Mutating a nanobody against a Paenibacillus RNA 2',3'-cyclic phosphodiesterase

The starting design is a nanobody that sits on this enzyme mainly through its CDR3 loop. Every structure here is computed, and each gain or loss in binding is a prediction rather than a measurement.

Target sequence: MSVEEEKWRLFVAVALPESVKNQLHAWCLERRKDWKFRKWVHPADYHITLQFLGDTPVTRVQALLDGLREAAAEARPFRLEAAGIGAFGRPDQPRVLWCGVDGDVDALRHLHSRVIAVNARLGYVPEERPYAPHITLARKFSEGEKLRDPLANKGLSFGDWTNDTIMLYRTRVTVSPMYEVVGIVSMRK

Starting nanobody: QVQLVESGGGLVQAGGSLRLSCAASGFTFGADLVWWYRQAPGKEREWVAAIDAEDGRTWYADSVKGRFTISRDNAKNTVYLQMNSLKPEDTAVYYCNVYEEGDGGLLFGYWGQGTQVTVSA

Here is the predicted structure of the unmutated complex.
């Protein structure tokens, strides 16, 4: 019997409403016909990551949630929009396909900074690189294939919503959809 | 600490040429791609060209292929966009960008302030 701590792979995120997930998914199903990514994200797993925590002792989960409640108490609900399509990696063989984030992006960046700050008190190193919010749609374009129609700016929107929560997710890599809700923290109304 | 600074924009007549520069400080261009983007008034920002700073491979959007050339000078830690046969539809603010992938699928985007290119008929 191992005496090592049980650890969960955790991250902090903003959730998307079902209507936006459905619009993203419908768009992805059409692109799947021609765009040869090896892994398409399950629509239930669409999200906007705020901070990756990695392998975390389960005994720290309550402290994480308490910190997130503090971050949420300083925030008010704000508007977001899933809009724009981009890619990371080579244009003809991207590693990541993503949807952009519009709306009150300043409020989102402030929330990101608060989440980083509250978790710094728990020993998580504050990220200083310039955060680029996005929604991952697919990963790992197939070797030997090329994306013939590089991503063009088409003015695409997949809907807008008011965000009023912060999510703590656990990654279950052997399951699809793979992200399990560990906790939900609400903002003041 | 990381800073990207674009320069070389201006007013030019159709058919003319400009060379844009993107100088980096706080890091050396390395394995990540260096991108040129542009944004015209009332339009979304669109990619124009990219270069792999390590092996020198280049990519171009269809709208600029054959007219624009992206290149780099390692000694100056600078990437260039040579723009030839300019058209009025090339009028935009041009941005230099590097994306960096972090743990857990996070992305980080370094952007310059942009340089205006205006092409008159």

Residues are numbered sequentially along each chain, not by an antibody scheme. In CDR3, the binder's Y99 and L107 lie against the target's F88 and W98, on its strands, while binder residues 107 to 110 follow the target loop from E127 to H134. The binder's E100 and E101 pair with target arginines. CDR1, CDR2 and framework W47 gather around another target loop, G89 to D92.

Each step mutates the template, meaning the best design so far, and is judged against it. Mutations always refer to the binder.

1. Q: What does F108E, an acid for an aromatic ring in CDR3, do?
A: It makes the design far less likely to bind, by the model. F108 lies against the target's E127, R129, P130 and Y131, whereas the mutant cannot be placed with confidence. Glutamate probably fails to replace the ring's broad surface, and E127 may repel it. The starting design remains the template.

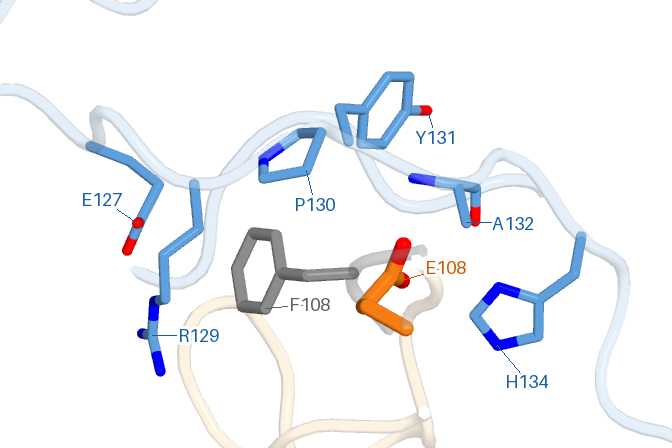
F108E laid onto the earlier pose near target E127, R129, P130 and Y131, with the old side chain gray, the new one orange and target residues blue. These views use one predicted model apiece and draw its polar contacts as dashes; only those that persist from model to model count as bonds in the text.

2. Q: How does the design fare with W35L in CDR1 and D103Y in CDR3?
A: Predicted binding becomes much less likely, and the pair is dropped. In the template, W35 rests on the target's P91 and D103 on its F52. Losing a ring at the first site or adding one at the second could be responsible, but the mutant has no reliable pose to tell us.

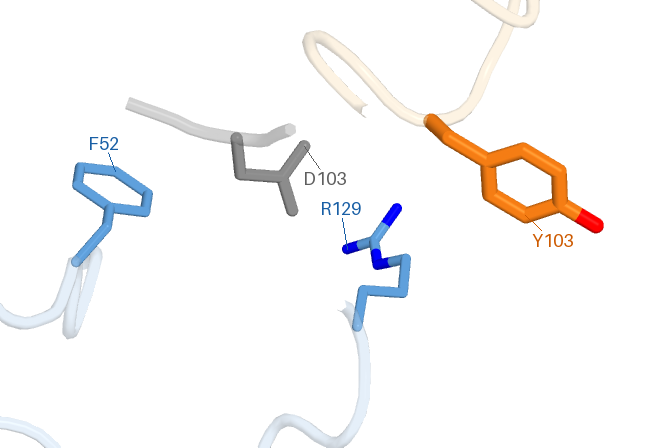
D103Y laid onto the earlier pose, with target F52 and R129.

3. Q: What follows from Y99W/L106H, both in CDR3?
A: The model finds binding far less likely, so the template stays. Y99 touches the target's F88 and W98, and L106 its T49 and Y131. The mutant's position is uncertain, leaving no new contacts to read. One mutation enlarges a ring, and the other puts a polar ring in place of a nonpolar chain.

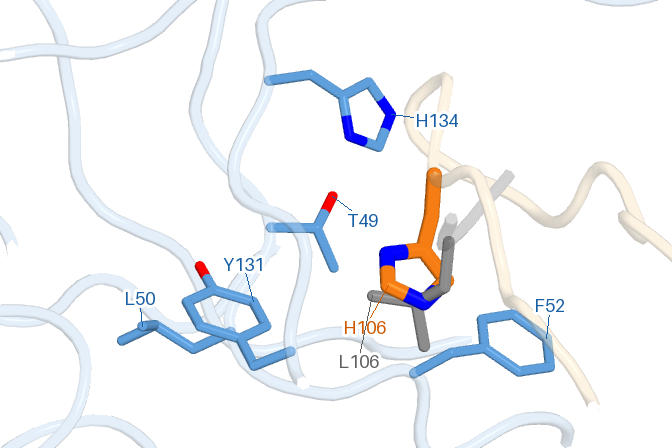
L106H with target T49, L50, F52, Y131 and H134.

4. Q: And Y99W/L106M?
A: This design is more likely to bind, by the model, and becomes the template. W99 keeps the target's F88 and W98 and reaches A132, while M106 adds L50 to T49 and Y131. Only position 106 differs from step 3, so methionine is clearly preferred to histidine, probably because it is flexible and nonpolar. How the gain over the start divides between W99 and M106 is unknown.

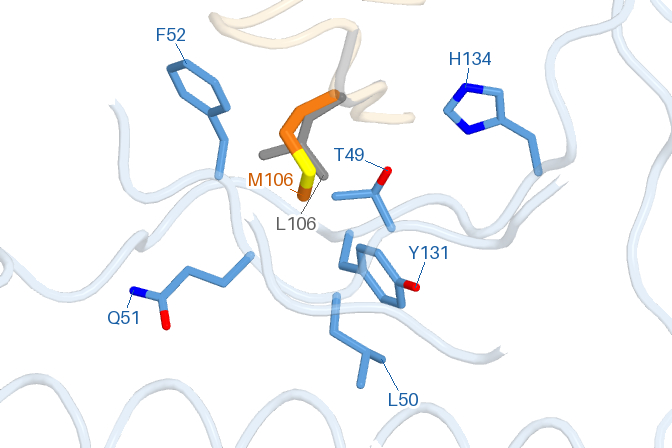
L106M with target T49, L50, Q51, F52, Y131 and H134.

5. Q: What happens when F108Y adds a hydroxyl to the ring?
A: The predicted chance of binding is about the same, and F108 is retained. Tyrosine covers the same four target residues, E127, R129, P130 and Y131. Together with step 1, this suggests that the ring does the work and the hydroxyl adds little.

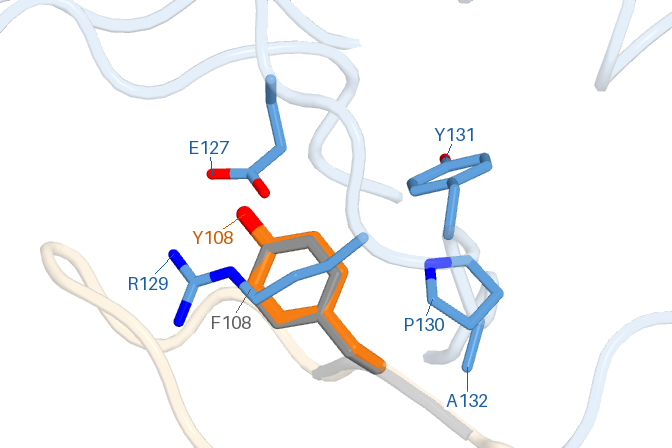
F108Y with target E127, R129, P130 and Y131.

6. Q: What is the effect of R57Y in CDR2 with Y110W in CDR3?
A: The model rates the mutant less likely to bind, and it is set aside. In this template, R57 sits near the target's positive R90 and K146 but also forms a salt bridge with D92. Y57 loses that bridge and only grazes R90 and K146. W110 touches the target's R129 as well as P130, while the binder's L107 loses A132. The lost bridge may outweigh any relief from repulsion, though either mutation could carry the cost.

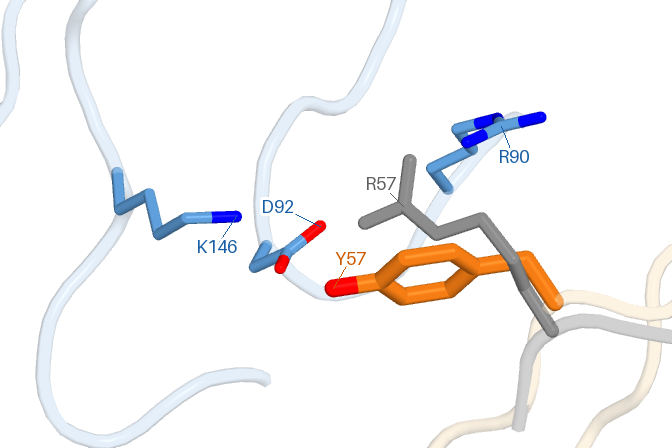
R57Y with target R90, D92 and K146.

7. Q: Where does L33V in CDR1, with G104D in CDR3, lead?
A: Binding is about as likely as before in the model, so the template is unchanged. L33 only brushes the target's G89 to P91, and V33 settles against R90. Where glycine hardly met the target's F52, D104 presses on it and forms a salt bridge with R9. The binder's W47, R57 and F108 each lose a contact, which may offset these gains.

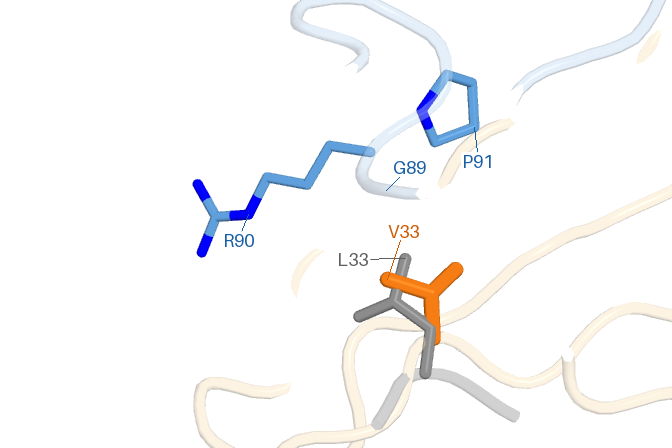
L33V with target G89, R90 and P91.

8. Q: How about the larger side chains of L33F/G109I?
A: They leave the design less likely to bind, by the model, and neither is kept. F33 makes fuller contact with the target's G89, R90 and P91. In CDR3, I109 preserves glycine's backbone hydrogen bond to the target's P130 and touches A132, which the binder's L107 now loses. Crowding near A132 is possible, but the contacts do not clearly explain the decline.

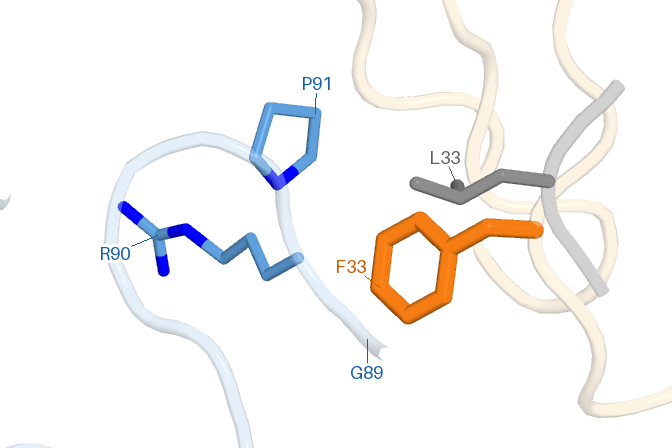
L33F with target G89, R90 and P91.

9. Q: What comes of replacing two acids, through D52H in CDR2 and E100Q in CDR3?
A: The predicted likelihood of binding rises, and this is the new template. D52, paired with the target's R90 at the start, hardly reaches it by now, and H52 makes no steady contact. Q100 trades a salt bridge with the target's R129 for a hydrogen bond, and the binder's M106 gains Q51. Burying a charge costs it contact with water, so neutral residues may be cheaper here, but neither mutation is tested alone.

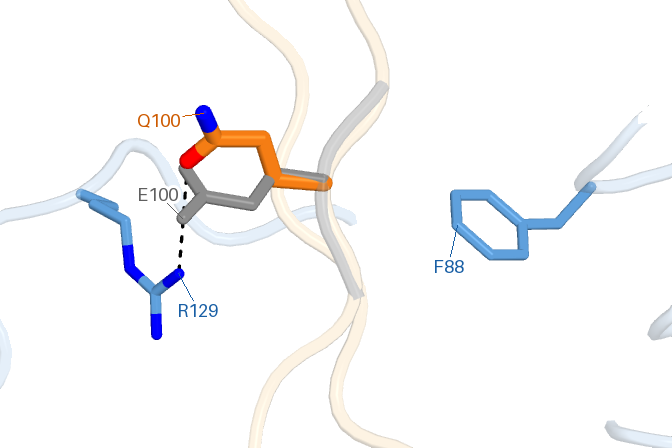
E100Q with target F88 and R129.

10. Q: What if F108L/G109F shifts the aromatic ring one place along CDR3?
A: By the model, the design is far less likely to bind, and the template stands. L108 still touches the target's E127 and R129 but gives up P130 and Y131. F109 meets A132 but lacks the backbone hydrogen bond to P130, and the binder's G105 loses its bond to H134. Together, the mutations seem to loosen CDR3 from the target loop.

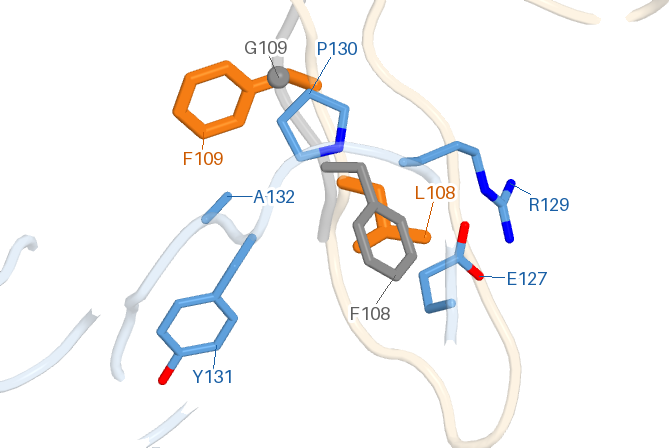
F108L/G109F with target E127, R129, P130, Y131 and A132.

11. Q: How does the same stretch respond to L107I/G109R?
A: The chance of binding falls in the model, and the mutations are discarded. Both backbone hydrogen bonds, to the target's A132 and P130, survive. However, I107 loses W98, perhaps because it branches closer to the backbone, and the arginine side chain finds no partner. The binder's Q100 also loses its bond to R129. The blame cannot be divided.

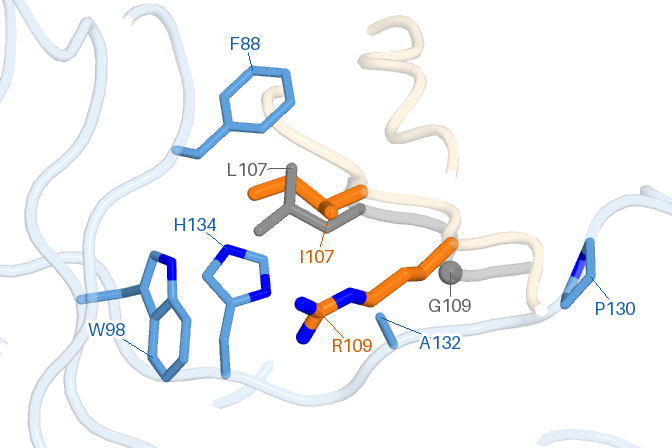
L107I/G109R with target F88, W98, P130, A132 and H134.

12. Q: What does G104E/Y110W do in CDR3?
A: Binding is predicted to be less likely, so the template holds. E104 gains a salt bridge with the target's R9 and contact with F52. W110 touches R129 and P130, just as tyrosine does here, while the binder's W99 loses the target's W98. Y110W also appears in the decline at step 6, which casts suspicion on it without isolating it.

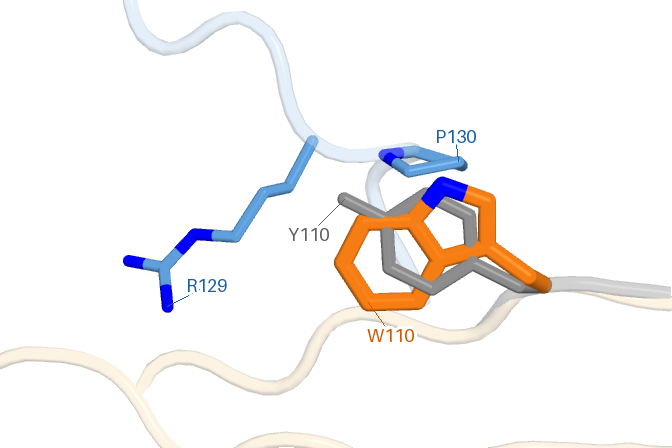
Y110W with target R129 and P130.

13. Q: What is the result of L107P/Y110F?
A: This mutant is much less likely to bind, by the model, and is not carried forward. No dependable pose emerges. L107 touches the target's F88, W98 and H134 and forms a backbone hydrogen bond with A132. Proline restricts the backbone and has no amide hydrogen to donate, making it a likelier cause than the hydroxyl removed at 110, beside the target's R129 and P130.

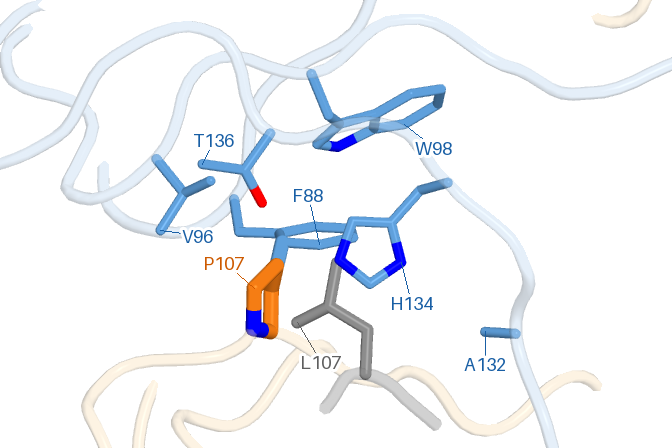
L107P with target F88, V96, W98, A132 and H134.

14. Q: What happens when E101M swaps a CDR3 acid for a nonpolar chain?
A: The model makes binding more likely, and the mutant becomes the template. E101 touches the target's F88 and forms salt bridges with R95 and R139. M101 gives up both bridges, keeps F88 and adds V96. This single mutation suggests that fitting the nonpolar patch is worth more than pairing with the nearby charges.

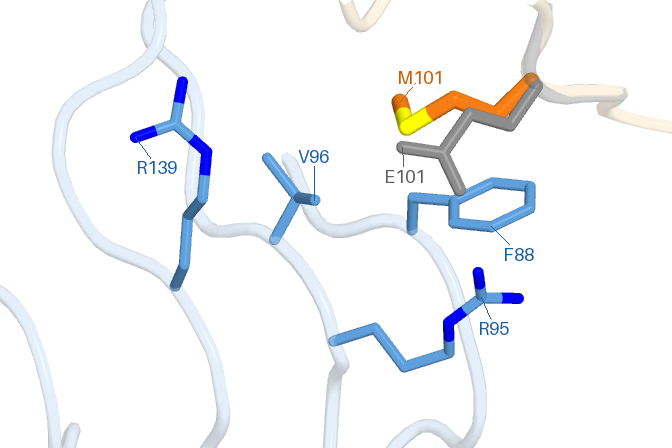
E101M with target F88, R95, V96 and R139.

15. Q: What about a ring at that position, M101F?
A: The design becomes less likely to bind, by the model, and M101 stays. F101 touches the same target residues, F88 and V96, so the contacts do not explain the difference. A rigid, bulky ring may simply fit less well than flexible methionine.

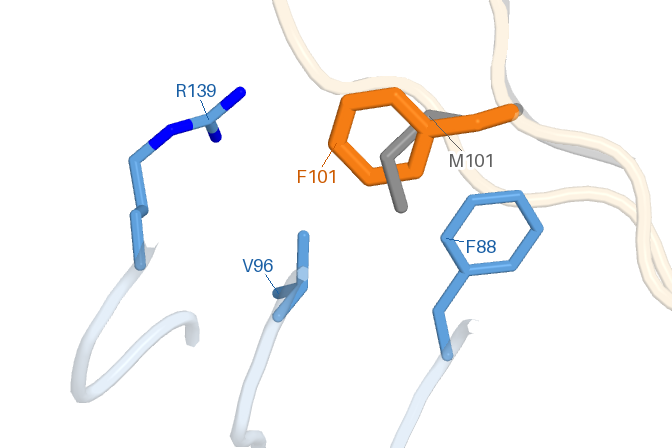
M101F with target F88, V96 and R139.

The best design comes from step 14 and carries D52H/Y99W/E100Q/E101M/L106M. By the model, it is far more likely to bind than the start, and its interface is predicted with confidence.

Final nanobody: QVQLVESGGGLVQAGGSLRLSCAASGFTFGADLVWWYRQAPGKEREWVAAIHAEDGRTWYADSVKGRFTISRDNAKNTVYLQMNSLKPEDTAVYYCNVWQMGDGGMLFGYWGQGTQVTVSA

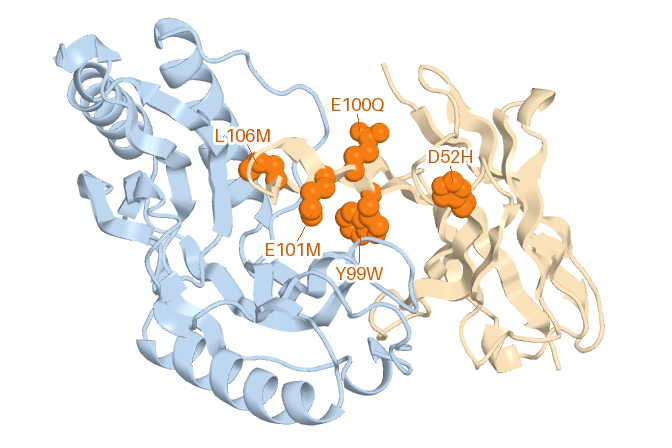
The whole final complex, with the target pale blue, the binder pale orange and side chains that differ from the start as orange spheres.

The predictions favor a CDR3 that covers the target's strands with nonpolar side chains. Binder W99 and L107 lie on the target's W98, W99 and M101 on F88, and M106 on T49 to Q51 and Y131. Methionine is preferred to glutamate or phenylalanine at 101, and to histidine at 106. Position 108 favors phenylalanine or tyrosine against the target's E127 to Y131, flanked by backbone hydrogen bonds from binder G105, L107 and G109 to target H134, A132 and P130. Outside CDR3, binder W35, W47 and W59 hold the target's P91 in the final model.

The predictions argue against an acid at binder position 108 and, less directly because they come in pairs, against replacing L107 or G109 or enlarging Y110. Nearby target arginines are not reason enough to add acids: new salt bridges to R9 come with no net predicted gain, and the best design has three fewer acidic residues than the start.